# Nanobody variants against putative ribosomal protein YlxQ

The target was putative ribosomal protein YlxQ from Erysipelotrichales, or possibly one domain of it.

Target sequence: MSNFLNTLGLASRARKIVTGETLINKIRSNEVHFVIIATDASDNTKKKLTDKCTSYNVDYIITSNIDELSKAVGKNNRVALGIQDAGFAKNLKEKIGG

Starting nanobody, numbered sequentially along the chain: QVQLVETGGGLVQPGGSLRLSCTASGFTIEYFAMTWYRQAPGKQRELVAVIFGFSGYINYTDSVRGRFTISRDNTKNMVYLQMNSLKPEDTAVYYCNVHPGSSWGQGTQVTVSS

Computed backbone of the complex, before any changes:
């Protein structure tokens, strides 16, 4: 159990996580402060998301895996998560190694 | 074509130091997140250090904080991991992840043994 994954769960329960088809649109509209991409996401998905994050000045990290990220937010098959709250984003960046 | 090459690994005694390098070609590393990972035998690949692309914020996994330093040289298109006060627990293959769409590189082996 990690503080990082627990904080993801808290953000999900607070409804501050965007995922799936709307993630890129939310990045483009400046509603996302941090993006977490699973290490086992497809190369196409990684490139698309990282290019978008870079273009819109959103920090990202490629870490964890689909299974861990999905379980942390109570979902299935989530290849990437967007954090819609600056406070949660800061906390997650601080906890990334723990 | 995008390539990442990790170098600088080796055999070192406990308390020793190594400097790992990640050389990127086929893209410019500026503005991308730069991450080092490691994988010990029988364990999952774990994050070691990160520089975030936009903010420049740097973080480390707790077990290496204060001993390892991640840095980058945009003019040489390289990322570094300075590893000091090495412990046997640091023994692993180390990988950089400097381009999100590329496959993992071959990595560089770090072995810390007395």
């Amino acid at each position: 159990m990690s503080n990082f994954l627990n904080t993801l769960g808290l953000a999900s329960r607070a409804r501050k996580i965007v995922t799936g088809e709307t993630l890129i649109n939310k990045i483009r509209s400046n509603e996302v402060h941090f993006v977490i991409i699973a290490t086992d996401a497809s190369d196409n998905t990684k490139k698309k998301l990282t290019d978008k994050c870079t273009s819109y000045n959103v920090d990202y990290i490629i870490t964890s895996n689909i299974d861990e990220l999905s379980k942390a937010v109570g979902k299935n098959n989530r290849v990437a998560l967007g954090i819609q709250d600056a406070g949660f984003a800061k906390n997650l960046k601080e906890k990334i190694g723990g | 074509q995008v390539q990442l090459v990790e170098t600088g690994g080796g055999l070192v005694q406990p308390g020793g130091s190594l400097r790992l390098s990640c050389t990127a070609s086929g893209f410019t590393i500026e503005y991308f997140a730069m991450t080092w990972y490691r994988q010990a035998p029988g364990k999952q690949r774990e994050l070691v250090a990160v520089i975030f692309g936009f903010s420049g914020y740097i973080n480390y996994t707790d077990s290496v904080r204060g001993r390892f330093t991640i840095s980058r040289d945009n003019t040489k298109n390289m990322v570094y991991l300075q590893m000091n006060s090495l412990k046997p627990e640091d023994t692993a293959v180390y990988y950089c992840n400097v381009h999100p769409g590329s496959s993992w590189g071959q990595g560089t082996q770090v072995t810390v043994s007395s």

All structures and binding outcomes here were predicted by computation, not measured.

## Variant 1

The binder's edits were Phe52 to Asn and Phe54 to Ile in CDR2, with Pro100 to Glu and Gly101 to Ser in CDR3. Phe52 had lain against the target's Phe34, Asp59, Tyr60, Ile61, Lys93 and Ile96, and Phe54 against Asn57 and Asp59. Pro100 had met target Lys46 and Ile62, while Gly101 made only glancing contact.

Predicted binding worsened sharply, and the parent sequence stayed. No reliable complex emerged. Removing an aromatic ring from a largely hydrophobic patch was a plausible cause, though any of the four edits could have contributed.

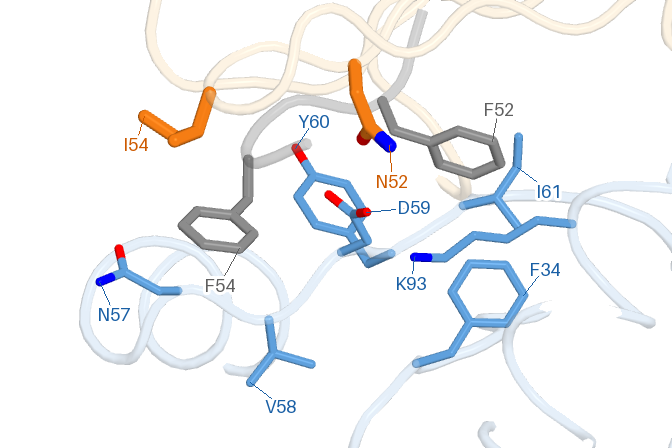
Phe52 to Asn and Phe54 to Ile, laid onto the parent's pose near target Phe34, Asp59 and Ile61, with old side chains gray, new ones orange and target residues blue. These views use one predicted model apiece and draw its polar contacts as dashes; the description keeps to bonds found in a majority of the models.

## Variant 2

The binder took Phe32 to Lys in CDR1 and Gly53 to Asn in CDR2. Phe32 had only grazed the target's Asp51, Thr54 and Tyr60, and Gly53 its Asp59.

Against the parent sequence, the computed outcome was strongly positive, and both edits were carried forward. Asn53 hydrogen-bonded to the backbone of target Val58 and Tyr60 and rested against Asp59 and Tyr60. Lys32 stayed peripheral, while the binder's Tyr31 gained a backbone hydrogen bond to target Thr54. An amide can both donate and accept hydrogen bonds, which probably suited this exposed backbone, but the edits were not separated.

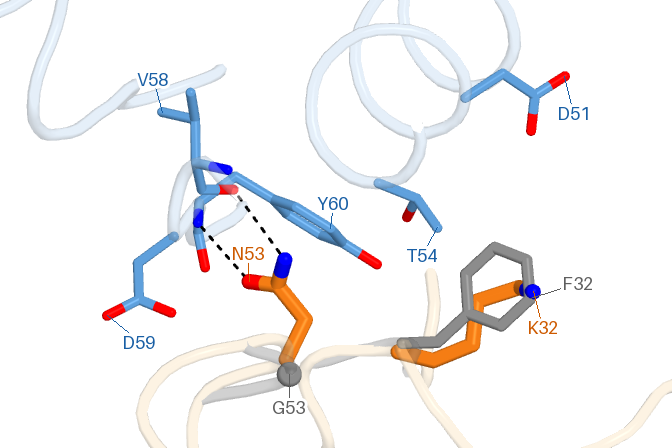
Gly53 to Asn and Phe32 to Lys, with target Thr54, Val58, Asp59 and Tyr60.

## Variant 3

The binder's CDR2 received Asn53 to Val and Asn59 to Arg. Asn53 had bonded to the target backbone at Val58 and Tyr60, and Asn59 to that of helix residues Lys93 and Glu94.

Predicted affinity fell steeply, and the edits were dropped. The binder found no dependable placement. Valine's side chain cannot hydrogen-bond and arginine reaches much farther than asparagine, so both anchors may have been lost.

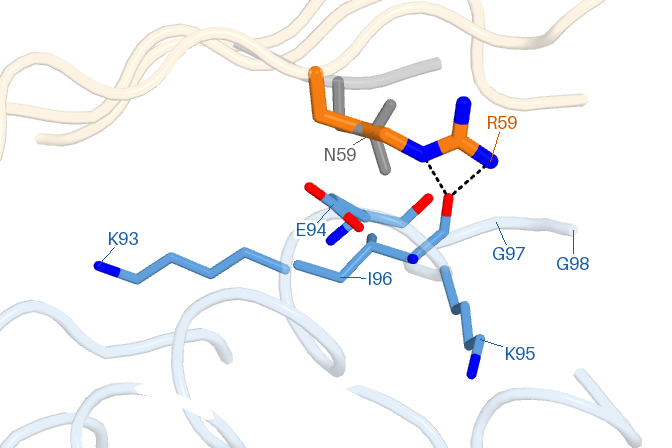
Asn59 to Arg, with target residues Lys93 through Gly98.

## Variant 4

The single edit was Ala33 to Trp in the binder's CDR1. Alanine had touched target Tyr60 and bonded to it through its own backbone.

The binder was expected to bind far less tightly, so Ala33 remained. The model gave no trustworthy arrangement, suggesting that the broad double ring did not fit beside the target's strand.

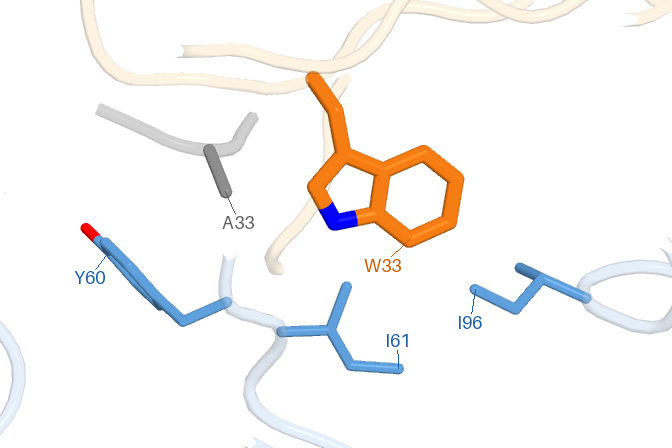
Ala33 to Trp, with target Tyr60, Ile61 and Ile96.

## Variant 5

The binder took Ala33 to Tyr and Phe54 to Ala. Ala33 had sat against target Tyr60, and Phe54 had touched target Asn57 and made a backbone hydrogen bond to Asp59.

Predicted binding improved, and this became the parent sequence. The pose shifted. Tyr33 lay along target Tyr60 and Ile61 and bonded to the backbone of Ile62, a bond the binder's Tyr37 gave up. Ala54 kept the Asp59 bond and touched target Asn57, Val58 and Asp59. The binder's His99 gained a backbone bond to target Tyr60, while its Tyr31 lost the one to Thr54. Tyrosine's narrower, hydroxyl-tipped ring may have suited the strand better than tryptophan, or Ala54 may have allowed the shift.

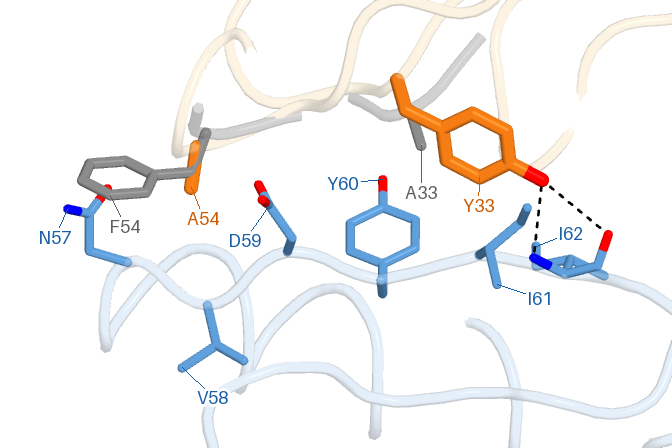
Phe54 to Ala and Ala33 to Tyr, with target residues Asn57 through Ile62.

## Variant 6

The binder's edits were Asn53 to Ala and Pro100 to Gly. Asn53 had held its two bonds to the target backbone, and Pro100 had rested against target Thr50 and Tyr60.

The computed outcome was strongly negative, leaving the parent sequence unchanged. No convincing complex formed. Losing the amide, loosening CDR3 with glycine, or both could have been responsible.

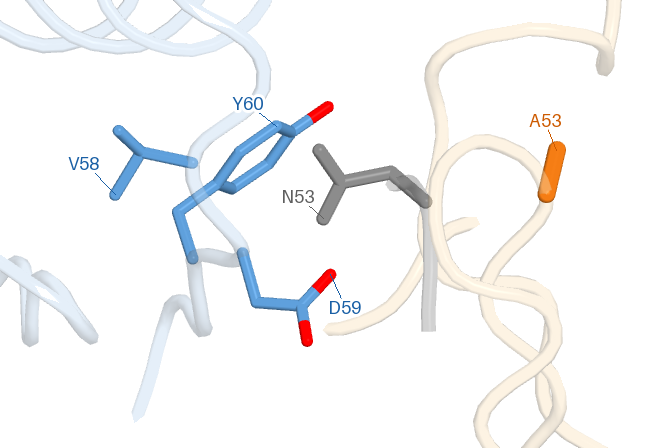
Asn53 to Ala, laid onto the parent's pose, with target Val58, Asp59 and Tyr60.

## Variant 7

The binder received Tyr31 to Phe, Asn53 to Pro, Ala54 to His and Tyr57 to Phe. The old residues had touched, respectively, the target's Thr54, its backbone at Val58 and Tyr60, its loop at Asn57 to Asp59, and its Lys93.

Modelled affinity slipped, and none of the edits was kept. Phe31 and His54 preserved their predecessors' contacts, and Phe57 spread across target Lys90, Lys93 and Glu94. Pro53, however, only brushed target Asp59, and the binder's His99 lost its bond to Tyr60. The missing hydrogen bonds probably outweighed the wider helix contact.

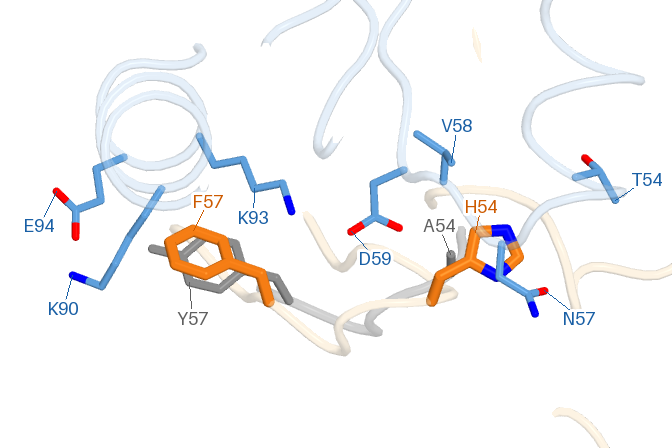
Ala54 to His and Tyr57 to Phe, with target Asn57, Asp59, Lys90, Lys93 and Glu94.

## Variant 8

The binder took Tyr31 to Glu in CDR1 and His99 to Ile in CDR3. Tyr31 had leaned on target Thr54, and His99 had made a backbone bond to target Tyr60.

The variant was expected to bind less tightly and was set aside. Glu31 added a backbone bond to target Thr54, and Ile99 kept the Tyr60 bond and reached Ile62. The binder's Pro100 left target Tyr60, but the contacts did not clearly explain the decline.

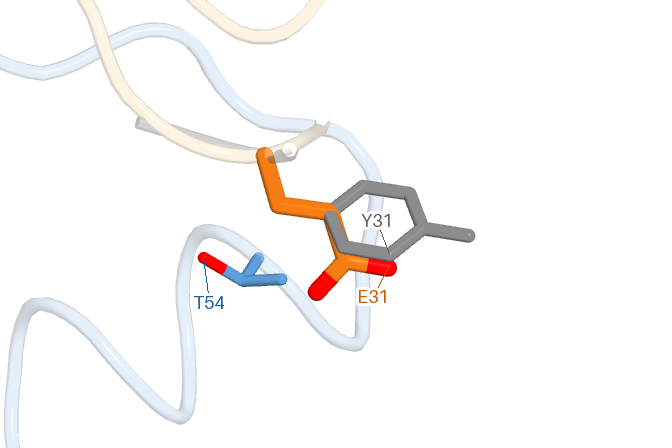
Tyr31 to Glu, with target Thr54.

## Variant 9

The binder's edits were Tyr31 to Asp, Lys32 to His, Tyr57 to Phe and Ile58 to Thr. Tyr31 had touched target Thr54, Lys32 had skimmed Tyr60, and Tyr57 had met Lys93. Ile58 had no consistent target contact.

Predicted binding improved, and all four edits entered the parent sequence. Asp31 made a backbone bond to target Thr54, and His32 hydrogen-bonded to Tyr60. Phe57 again covered target Lys90, Lys93 and Glu94, presumably along their aliphatic portions, while Thr58 stayed clear. Similar contacts at binder positions 31 and 57 had appeared in weaker variants, so the His32 bond may have mattered, but no edit was isolated.

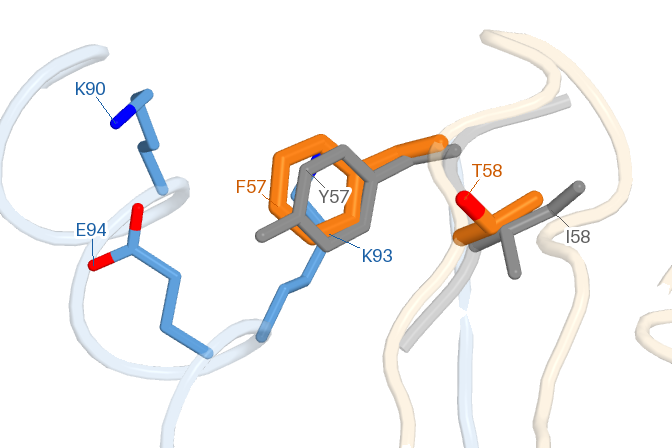
Tyr57 to Phe and Ile58 to Thr, with target Lys90, Lys93 and Glu94.

## Variant 10

The binder took Tyr33 to Arg and Phe57 to Ser. Tyr33 had contacted the target strand from Tyr60 to Ile62, and Phe57 the helix at Lys90, Lys93 and Glu94.

The computed outcome was heavily negative, and the parent sequence stood. The complex could not be modelled reliably. Two rings had given way to polar side chains, probably weakening the packing on both surfaces.

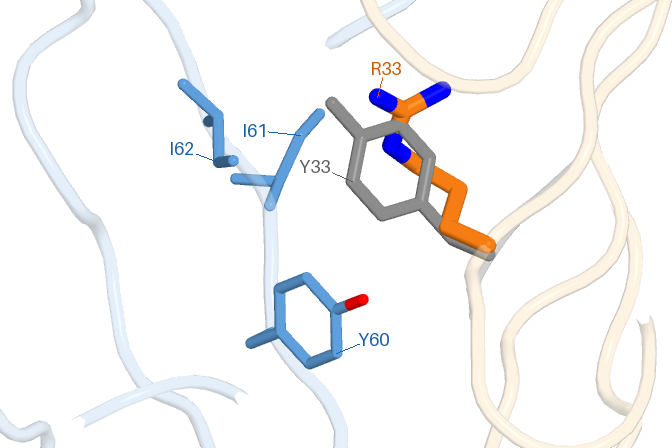
Tyr33 to Arg, with target Tyr60, Ile61 and Ile62.

## Variant 11

Tyr33 to Arg was paired with Ala54 to Gly in the binder. Tyr33 had lain along the target strand, and Ala54 against the preceding loop, Asn57 to Asp59.

Predicted affinity dropped sharply, and both edits were discarded. Again no credible placement appeared. Arg33 was common to this variant and the previous one, hinting that a charge beside target Ile61 was unfavorable, although a more flexible Gly54 could also have hurt.

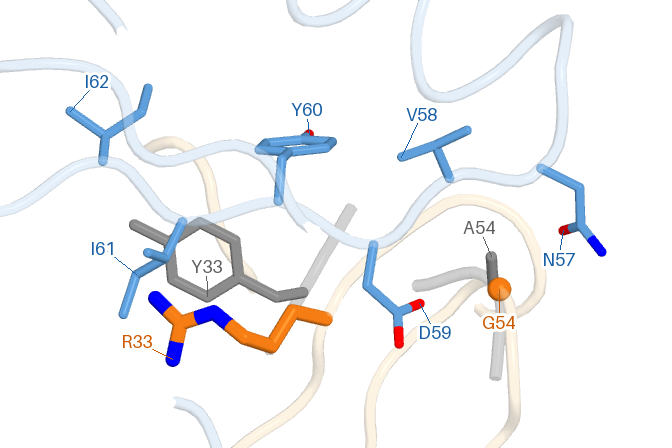
Ala54 to Gly and Tyr33 to Arg, with target residues Asn57 through Ile62.

## Variant 12

The binder's CDR2 received Val50 to Tyr, Phe52 to Lys, Phe57 to Glu and Asn59 to Tyr. Val50 had grazed target Ile96, and Phe52 had contacted Phe34, Asp59, Ile61 and Lys93. Phe57 and Asn59 had engaged the target helix around Lys93 and Glu94.

Much weaker binding was expected, so the parent sequence was retained. The prediction settled on no clear complex. Although the new charges had opposite charges nearby on the target, they apparently could not make up for the lost rings and amide, or for the added bulk.

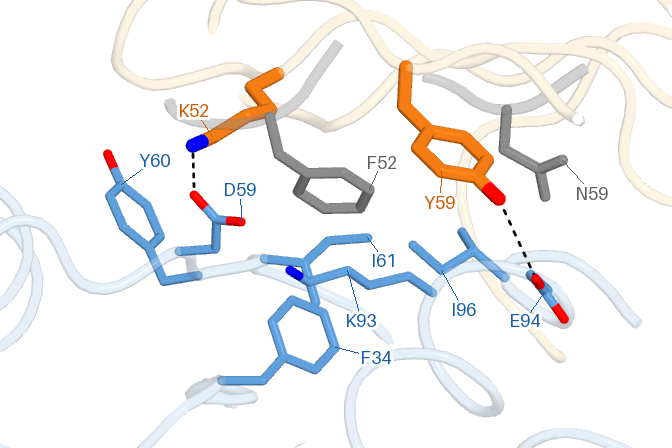
Phe52 to Lys and Asn59 to Tyr, with target Phe34, Asp59, Ile61, Lys93 and Glu94.

## Variant 13

The binder took Tyr33 to Val and Asn53 to Lys. These residues had bonded to the target backbone, Tyr33 at Ile62 and Asn53 at Val58 and Tyr60.

Predicted binding worsened greatly, and the edits were not kept. Val33 touched only target Tyr60, while Lys53 bonded to Asn57 and, through its backbone, Asp59. The binder's Asp31 and His32 lost their hydrogen bonds too. The new contacts seemed a poor exchange for the network along the strand.

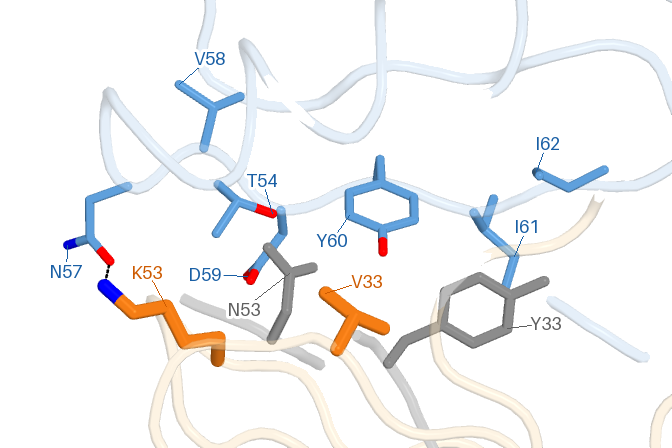
Asn53 to Lys and Tyr33 to Val, with target Thr54 and Asn57 through Ile62.

## Variant 14

The binder's edits were His32 to Tyr and Asn53 to Ser. His32 had bonded to target Tyr60, and Asn53 to the backbone of Val58 and Tyr60.

The computed outcome was negative, and the parent sequence remained. Both new residues made only fleeting contact. Polarity alone seemed insufficient: serine was probably too short to bridge the backbone, and tyrosine did not reproduce histidine's bond.

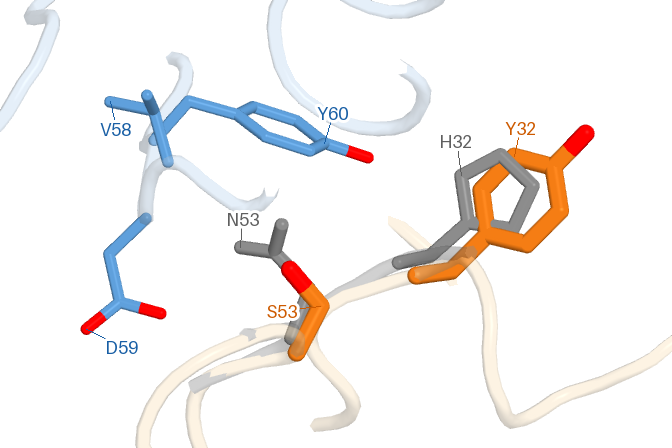
Asn53 to Ser and His32 to Tyr, with target Val58, Asp59 and Tyr60.

## Variant 15

The single edit was Ser102 to Thr in the binder's CDR3, where serine had made no lasting target contact.

Predicted affinity climbed, and Thr102 was carried forward. Threonine also stayed off the target, so contacts did not explain the gain. Its branched side chain may have steadied the loop.

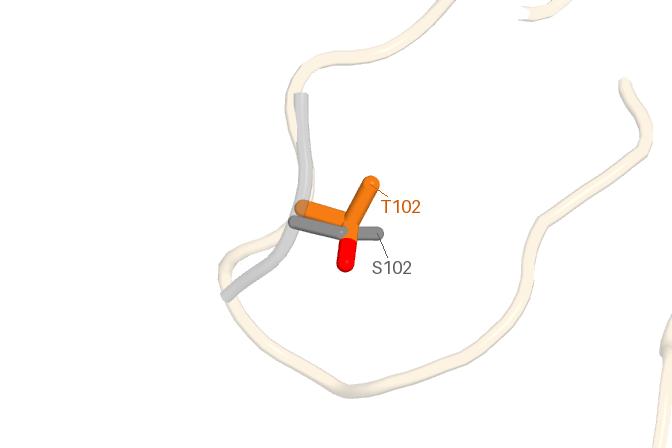
Ser102 to Thr, with no target residue close enough to be drawn.

## Variant 16

The binder took His32 to Tyr and Tyr33 to Pro. His32 had bonded to target Tyr60, and Tyr33 had stretched from Tyr60 to the backbone of Ile62.

The variant was expected to bind less tightly and was dropped. Tyr32 just brushed target Tyr60, and Pro33 reached no farther than that residue. The binder's His99 also lost its hold on Tyr60, and its Pro100 left target Thr39. Fewer bonds to the strand were the likely cause.

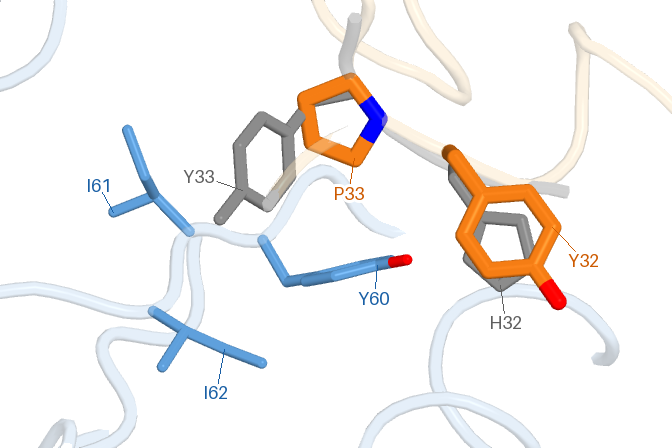
Tyr33 to Pro and His32 to Tyr, with target Tyr60, Ile61 and Ile62.

## What the predictions favored

Variant 15 was the best overall, with a confidently modelled interface and far better predicted binding than the start. It carried Asp31, His32, Tyr33, Asn53, Ala54, Phe57, Thr58 and Thr102.

Final sequence: QVQLVETGGGLVQPGGSLRLSCTASGFTIEDHYMTWYRQAPGKQRELVAVIFNASGFTNYTDSVRGRFTISRDNTKNMVYLQMNSLKPEDTAVYYCNVHPGTSWGQGTQVTVSS

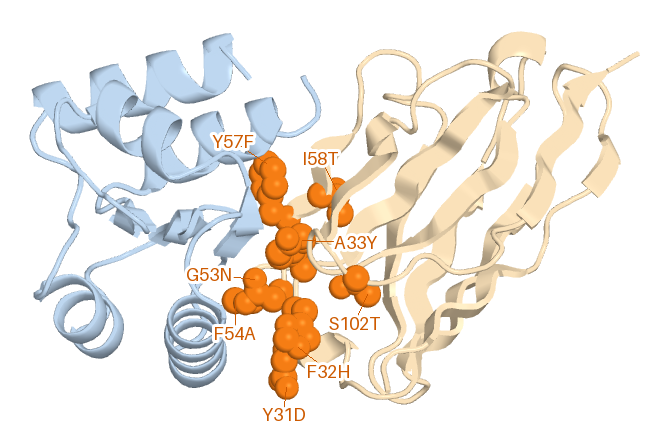
The final complex, with the target pale blue, the binder pale orange and side chains that differ from the start as orange spheres.

The predictions favored a binder that hydrogen-bonded along the target's loop and strand from Val58 to Ile62. In the binder, that meant an amide at 53 and a tyrosine at 33 to reach the target backbone, histidines at 32 and 99 for Tyr60, and Ala54 and Ser55 against Asp59. Aromatic rings supplied the packing, with binder Phe52 against target Phe34 and Ile61, and binder Phe57 across the helix at Lys90, Lys93 and Glu94. The binder's Asn59 bonded to that helix's backbone.

The predictions disfavored tryptophan at binder position 33, and every variant that replaced Asn53, Tyr33 or His32 or put a charged or small polar residue at 52 or 57. Apart from the tryptophan, those edits came in combinations, so their individual costs remained inferences.